# Editing a nanobody against a Methanosarcina kinesin

The target is a protein from Methanosarcina annotated as a kinesin, and the sequence studied may be a single domain of it. Its binding site is a largely helical surface on which tyrosines and aliphatic side chains lie among polar and charged groups.

Target sequence: MSEKVLGPQHPDVAITLNNLAILYYYTERCNEALPLFKCSLKIFESKPGSAHPYFKMIEQSIEVLKAKTEEK

Starting nanobody (VHH): QVQLQESGGGLVQPGGSLRLSCAASGLTISTNDMSWYRQAPGKERELVATTYFRSGRTQYADSVKGRFTISRDNAKNTVSLQMNSLKPEDTAVYYCNLTDVTRSALNNYWGQGTQVTVSS

The two are predicted to dock like this:
Amino acid sequence: MSEKVLGPQHPDVAITLNNLAILYYYTERCNEALPLFKCSLKIFESKPGSAHPYFKMIEQSIEVLKAKTEEK
Amino acid sequence: QVQLQESGGGLVQPGGSLRLSCAASGLTISTNDMSWYRQAPGKERELVATTYFRSGRTQYADSVKGRFTISRDNAKNTVSLQMNSLKPEDTAVYYCNLTDVTRSALNNYWGQGTQVTVSS
Repeated sequence: MSEKVLGPQHPDVAITLNNLAILYYYTERCNEALPLFKCSLKIFESKPGSAHPYFKMIEQSIEVLKAKTEEK
Repeated sequence: QVQLQESGGGLVQPGGSLRLSCAASGLTISTNDMSWYRQAPGKERELVATTYFRSGRTQYADSVKGRFTISRDNAKNTVSLQMNSLKPEDTAVYYCNLTDVTRSALNNYWGQGTQVTVSS
């Protein structure tokens, strides 16, 4: 039972999004980085799941980015 | 192993000043972003100030702009937070943060925290 409107995304997409978000952070484009980290996390949450160590790393990146953007 | 140790917290009256310091070991701060966060009881941890290593740019929470100044001393591998015109609302545990950027991760390191209490 896959996802719905947009379907599930492949875990490799999540890794690519994470790496792109890091590049945006590195160039101090935090507002552009944050949505990419969030999208990466959402994909990782479904596969391989929230127990994976990479999930926690993305979560921490989102916390840092939220703090450095006007979203909070 | 990366370690961050905060110091300089304490009890101060409204309108007073404190200077926090964070000594880093295991990584040099000269190539890492350094930040101060704070957490008051029952609240989420919030960013207070950041200094970015590539540009030297600083960023402050609106609530502390004009009162707090973040600075780094690369030779001593320390980052400091000068806090002036302190208010009771500034009462919190203050945490030093180091963000190390790799190709695959933002690696965040946190200190143990130092208590700042602003009270008459």

All structures and outcomes here come from computation, and none has been measured in an experiment. Residues are numbered sequentially along each chain, with no antibody scheme applied.

At the outset, the binder's CDR3 loop reaches target Asn18, Ile22, Tyr25 and Tyr54, while CDR2 meets Tyr26, Glu28 and Lys68. Asp33 in CDR1 hydrogen-bonds to target Tyr25, and framework Tyr37 and Leu47 rest against target Ala67. Each variant is made from and compared with the working design, the best found so far.

## p.Arg103Gly and p.Ser104Gly

Placing glycine at both of these CDR3 positions gives a variant that ranks worse. Binder Arg103 only grazes target Asn19 and Ile22, but Ser104 makes backbone hydrogen bonds to target Asn18 and Tyr54. These vanish, perhaps because glycines leave the loop too flexible to hold its backbone in place.

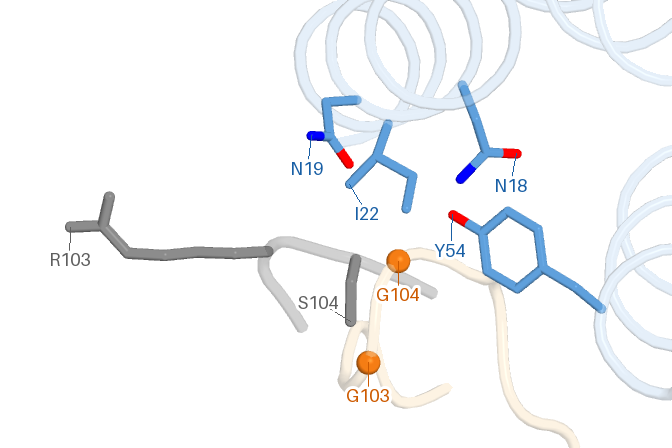
The p.Arg103Gly and p.Ser104Gly edits, with old side chains gray, new ones orange, and target Asn18, Asn19, Ile22 and Tyr54 blue. Dashes in these pictures mark polar contacts in a single prediction; a bond that most other predictions lack is treated as absent in the text.

## p.Val101Ala and p.Arg103Pro

Alanine and proline in CDR3 are predicted to be tolerated, with essentially no change in rank. Binder Ala101 retains valine's contacts with target Tyr25 and Tyr26 and adds a backbone hydrogen bond to Tyr26, while binder Arg54 loses its bond to that residue's backbone. Proline, like arginine, touches the target only lightly. The starting nanobody remains the working design.

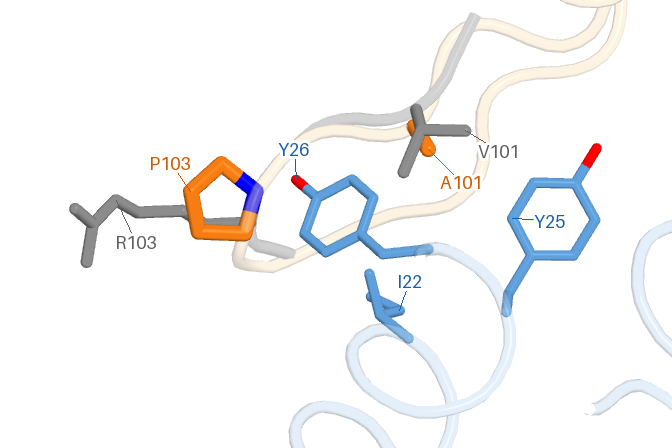
The p.Val101Ala and p.Arg103Pro edits beside target Ile22, Tyr25 and Tyr26.

## p.Leu106Phe and p.Asn108Ile

With phenylalanine and isoleucine in CDR3, the nanobody is a poorer predicted binder. Beforehand, binder Leu106 nestles among target Ile22, Tyr25, Phe37 and Ser61, and Asn108 skims Gln60 and Val64. The variant cannot be placed reliably on the target, so crowding by the new ring is only a conjecture.

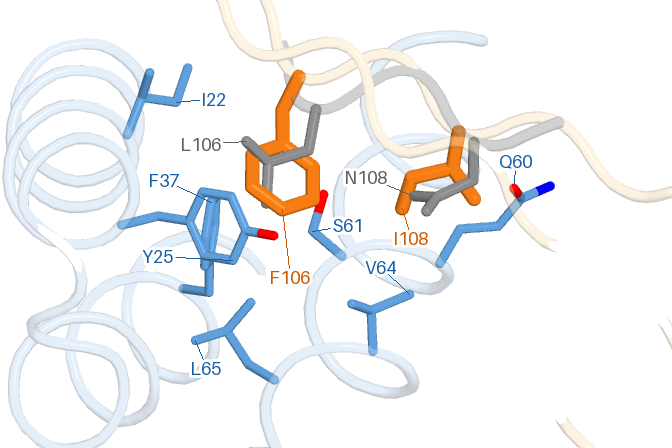
The p.Leu106Phe and p.Asn108Ile edits with target Ile22, Tyr25, Phe37, Gln60 and Val64.

## p.Tyr52Trp, p.Thr99Val, p.Arg103Pro and p.Ser104Thr

Together these edits rank far better, and the variant becomes the working design. In CDR2, Trp52 keeps tyrosine's contacts with target Glu28 and Lys68 and extends to Tyr25 and Cys30, as its broader ring might be expected to do. In CDR3, Val99 lies against target Val64, whereas threonine met Tyr25.

Binder Pro103 gains a backbone hydrogen bond to target Asn19, and Thr104 keeps the one to Asn18, though not that to Tyr54. The unedited binder Leu106 adds contact with target Val64 and a backbone bond to Ser61. Fuller packing and a stiffer loop may both contribute, but no single edit can take the credit.

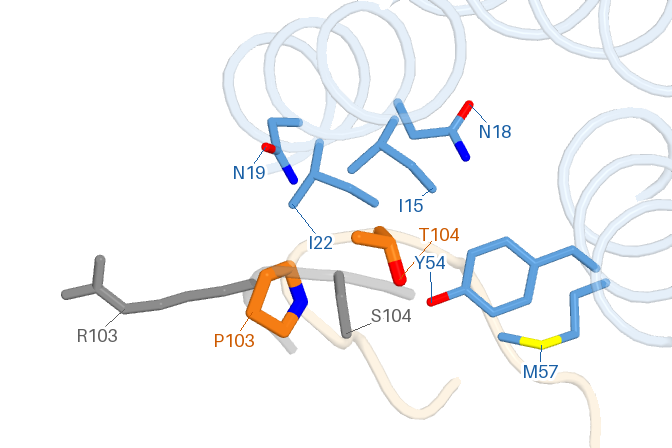
The p.Arg103Pro and p.Ser104Thr edits near target Asn18, Asn19, Ile22 and Tyr54.

## p.Val101Leu and p.Thr102Asn

Leucine and asparagine at these CDR3 positions are predicted to be strongly damaging. Binder Leu101 still meets target Tyr25 and Tyr26 but loses valine's contact with Ile22, and position 102 stays peripheral. Further along, binder Asn108 lets go of target Gln60, suggesting that the loop shifts to accommodate the edits.

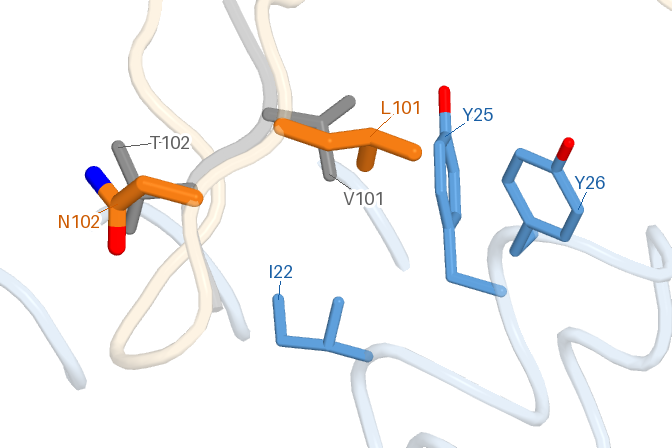
The p.Val101Leu and p.Thr102Asn edits facing target Ile22, Tyr25 and Tyr26.

## p.Val101Ala and p.Ala105Val

This exchange within CDR3 yields a better predicted binder and is carried forward. Binder Val105 covers target Tyr54 as well as the Met57 that alanine reached. Binder Ala101 gives up target Ile22 and Tyr26 but keeps Tyr25, and binder Ser35 and Thr50 gain hydrogen bonds to target Lys68. The added nonpolar surface at 105 is a plausible benefit, although it is not tested alone.

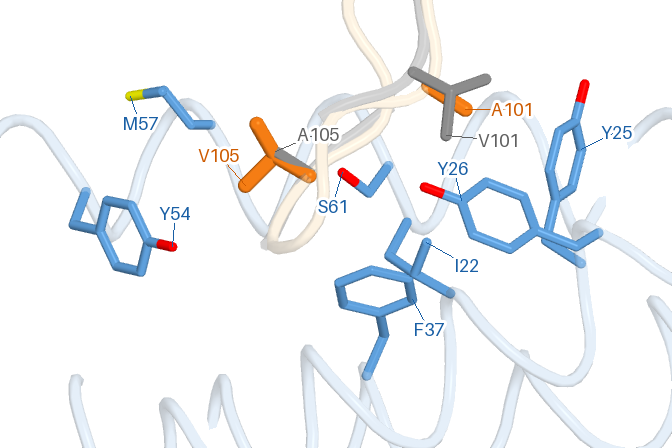
The p.Val101Ala and p.Ala105Val edits with target Tyr25, Tyr26, Tyr54 and Met57.

## p.Asp33Ser and p.Asn108Tyr

Serine in CDR1 with tyrosine in CDR3 ranks far worse. Binder Ser33 preserves aspartate's hydrogen bond to target Tyr25, without its packing, and bonds to Lys68 too. Binder Tyr108 adds hydrogen bonding to target Ser61. Against these gains, binder Ser35 and Thr50 release target Lys68, and Pro103 releases target Asn19. Removing a negative charge near the lysine may also be costly.

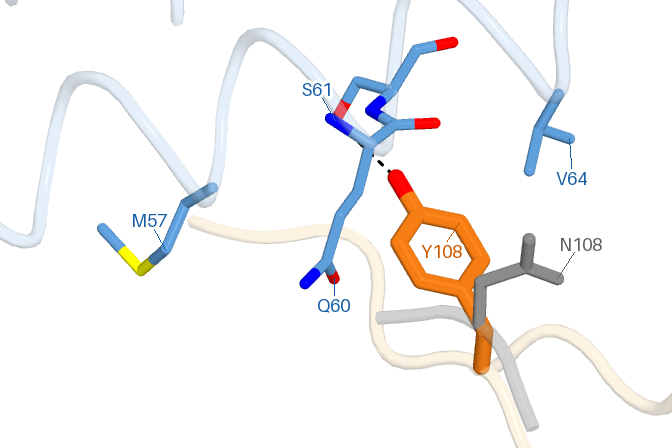
The p.Asn108Tyr edit beside target Met57, Gln60, Ser61 and Val64.

## p.Ser35Lys and p.Pro103Leu

By the model, the variant with lysine in CDR1 and leucine in CDR3 is far less likely to bind. In the working design, Ser35 hydrogen-bonds to target Lys68 and the Pro103 backbone to target Asn19. No dependable complex emerges after the edits, so repulsion between lysines and loss of proline's rigidity remain possibilities only.

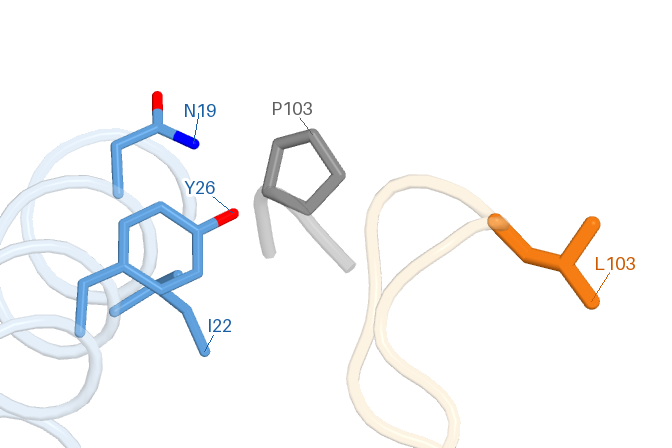
The p.Pro103Leu edit near target Asn19, Ile22 and Tyr26, with the variant superimposed on the earlier design's pose.

## p.Thr50Arg and p.Asn108Asp

Introducing these charges into CDR2 and CDR3 is predicted to impair binding severely. Binder Thr50 offers target Lys68 a neutral hydrogen-bond partner. Arg50 bonds to the lysine's backbone but brings a positive charge close to it, which is probably unfavorable. Binder Asp108 keeps target Val64 and loses Gln60, while CDR3 also forfeits hydrogen bonds to target Asn19 and Tyr54.

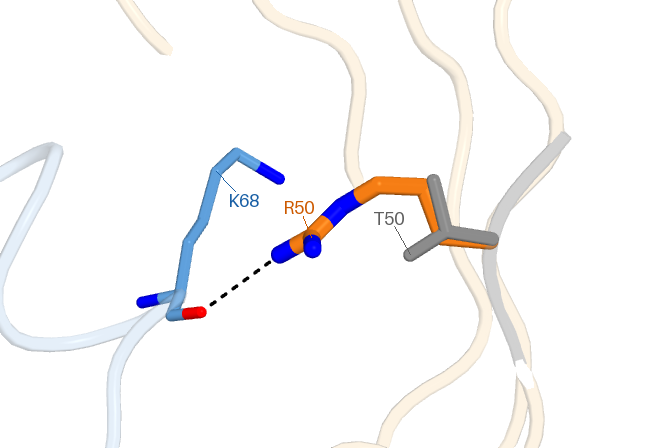
The p.Thr50Arg edit beside target Lys68, with the old binder superimposed on the new pose.

## p.Val99Tyr and p.Thr104Met

Enlarging both CDR3 residues makes a poorer predicted binder. Binder Tyr99 keeps valine's contacts with target Tyr25 and Val64 and adds a hydrogen bond to Ser61. However, binder Met104 merely leans on target Tyr54, where threonine bonded to both Tyr54 and Asn18. The neighboring bond to target Asn19 also goes, so the polar losses may outweigh the new packing.

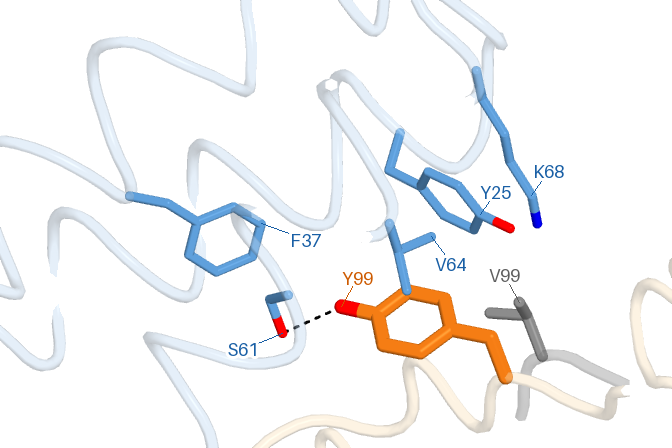
The p.Val99Tyr edit among target Tyr25, Phe37, Ser61, Val64 and Lys68.

## p.Trp52Tyr and p.Val105Ser

Restoring tyrosine in CDR2 while placing serine in CDR3 ranks far worse. Binder Tyr52 lacks tryptophan's reach to target Tyr25 and Cys30, and Ser105 retains target Met57 but loses Tyr54. Hydrogen bonds from CDR3 to target Asn19 and Tyr54 disappear too. The result fits a need for nonpolar surface at these positions without showing which matters more.

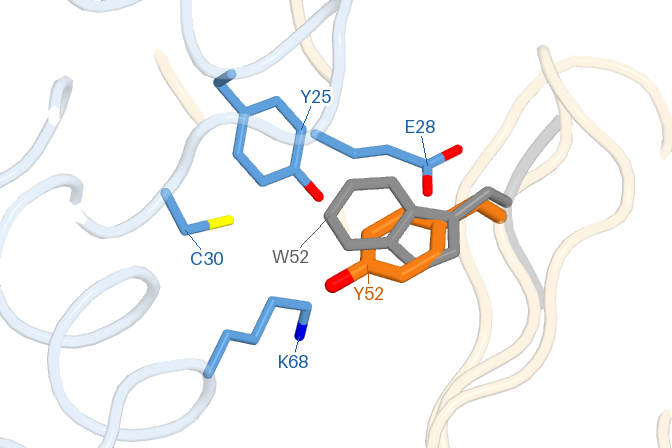
The p.Trp52Tyr edit with target Tyr25, Glu28, Cys30 and Lys68.

## p.Thr102Ala and p.Leu106Phe

This CDR3 pair is predicted to be highly damaging. Binder position 102 makes only glancing contact before and after. Binder Phe106 meets the same target residues as leucine (Ile22, Tyr25, Ser61, Val64 and Leu65), yet its backbone bond to Ser61 is gone, as is the bond from binder Pro103 to target Asn19. A rigid ring may fit here only by displacing the loop.

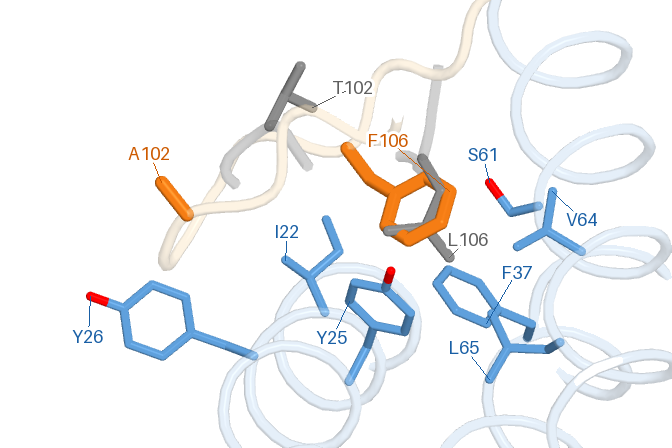
The p.Thr102Ala and p.Leu106Phe edits with target Ile22, Tyr25, Ser61, Val64 and Leu65.

## p.Asn32His and p.Asn108Thr

Histidine in CDR1 and threonine in CDR3 are predicted to be advantageous, and both enter the working design. Binder position 32 has no lasting contact in either form. Binder Thr108 trades asparagine's contact with target Val64 for a hydrogen bond to Gln60. That bond may help, but binder Ser35 and Thr50 lose theirs to target Lys68, so the contacts explain the gain only partly.

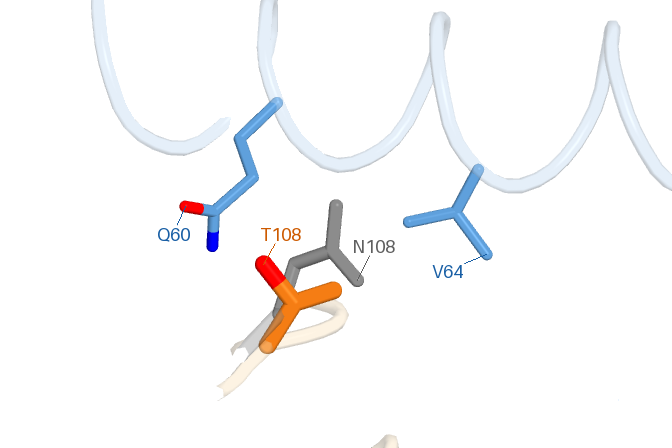
The p.Asn108Thr edit next to target Gln60 and Val64.

## p.Gln59Tyr, p.Ala101Met, p.Pro103Asn and p.Leu106Tyr

The model finds this combination far less likely to bind. It replaces Gln59 in CDR2, which bonds to the backbone of target Lys68, along with CDR3 residues that engage target Tyr25, Asn19 and the hydrophobic patch around Ile22. The variant has no trustworthy bound arrangement, so the cause cannot be located, though excess bulk is plausible.

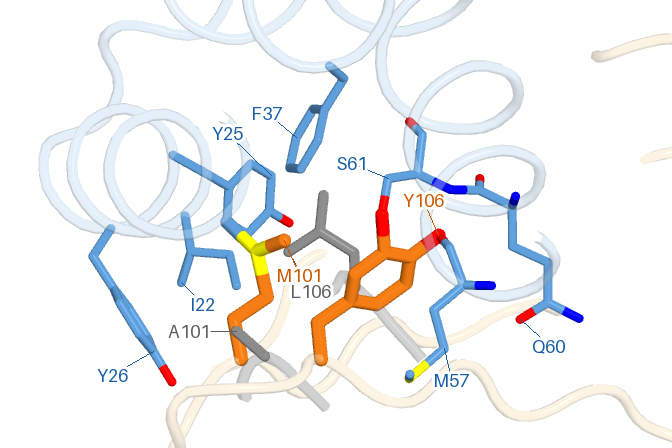
The p.Ala101Met and p.Leu106Tyr edits with target Ile22, Tyr25, Tyr26, Phe37 and Ser61.

## p.Thr102Ser and p.Thr104Gly

Trimming both CDR3 threonines is predicted to impair binding. Binder position 102 remains marginal. Binder Gly104 makes a backbone bond to target Asn19 in place of threonine's bonds to Asn18 and Tyr54, while binder Pro103 and Thr108 lose their hydrogen bonds. As before, glycine may leave this turn less well organized.

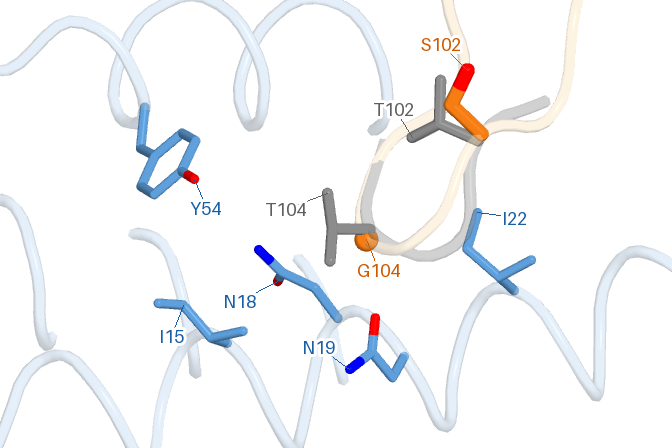
The p.Thr102Ser and p.Thr104Gly edits near target Asn18, Asn19, Ile22 and Tyr54.

## p.Asp33Thr and p.Arg57Tyr

Without these charges in CDR1 and CDR2, the nanobody ranks far worse. In the working design, Asp33 hydrogen-bonds to target Tyr25, and Arg57 forms salt bridges with target Glu28 and Glu70. Tyrosine cannot supply such charge pairing, but the variant's placement is too uncertain to confirm that explanation.

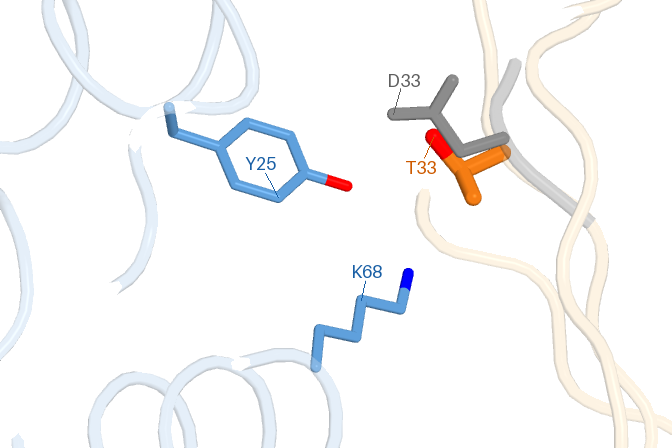
The p.Asp33Thr edit beside target Tyr25 and Lys68, with the variant overlaid on the earlier design's pose.

## p.Arg54Gly and p.Ser55Val

Glycine and valine in CDR2 produce a much poorer predicted binder. Binder Gly54 loses arginine's contact with target Tyr26, and Val55 only brushes target Glu28, to which serine donated a hydrogen bond. New CDR3 contacts with target Tyr26 and Phe37 apparently fail to compensate.

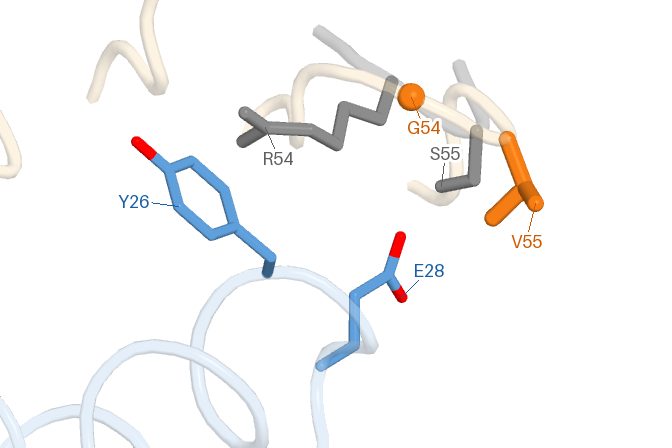
The p.Arg54Gly and p.Ser55Val edits facing target Tyr26 and Glu28.

## The resulting design

The best design overall carries p.Asn32His, p.Tyr52Trp, p.Thr99Val, p.Val101Ala, p.Arg103Pro, p.Ser104Thr, p.Ala105Val and p.Asn108Thr. It ranks far better than the starting nanobody, and its interface is predicted with confidence.

Final sequence: QVQLQESGGGLVQPGGSLRLSCAASGLTISTHDMSWYRQAPGKERELVATTWFRSGRTQYADSVKGRFTISRDNAKNTVSLQMNSLKPEDTAVYYCNLVDATPTVLNTYWGQGTQVTVSS

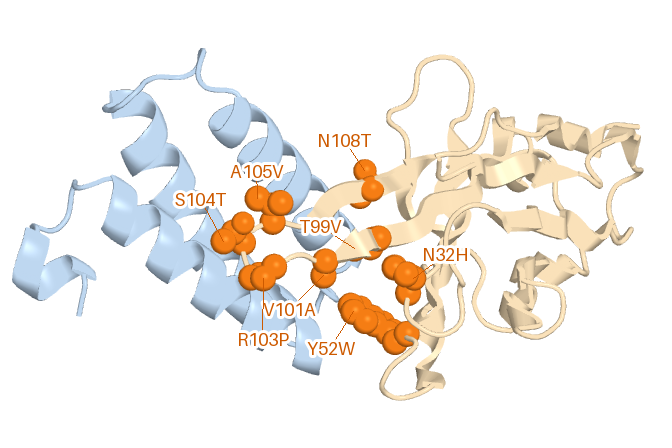
The whole final complex, with the target pale blue, the binder pale orange and side chains that differ from the start as orange spheres.

## What the target asks of a binder

Because every variant combines edits, preferences at single positions are inferences. The predictions favor a nonpolar center: binder Trp52, Val99, Ala101 and Leu106 around target Tyr25, and binder Val105 against target Tyr54 and Met57.

Around that center they favor well-placed polar groups. Binder Pro103 and Thr104 present the loop backbone to target Asn19 and Asn18, binder Asp33 bonds to target Tyr25, and binder Thr108 to target Gln60. In CDR2, the Ser55 hydroxyl and Arg57 charge complement target Glu28, while binder Arg54 covers target Tyr26.

The predictions disfavor aromatic rings at binder position 106, long side chains at 101, glycine or methionine at 104, and positive charges at 35 or 50, close to target Lys68. They also caution against contacts gained at the expense of the CDR3 backbone's hydrogen bonds to target Asn18, Asn19 and Ser61.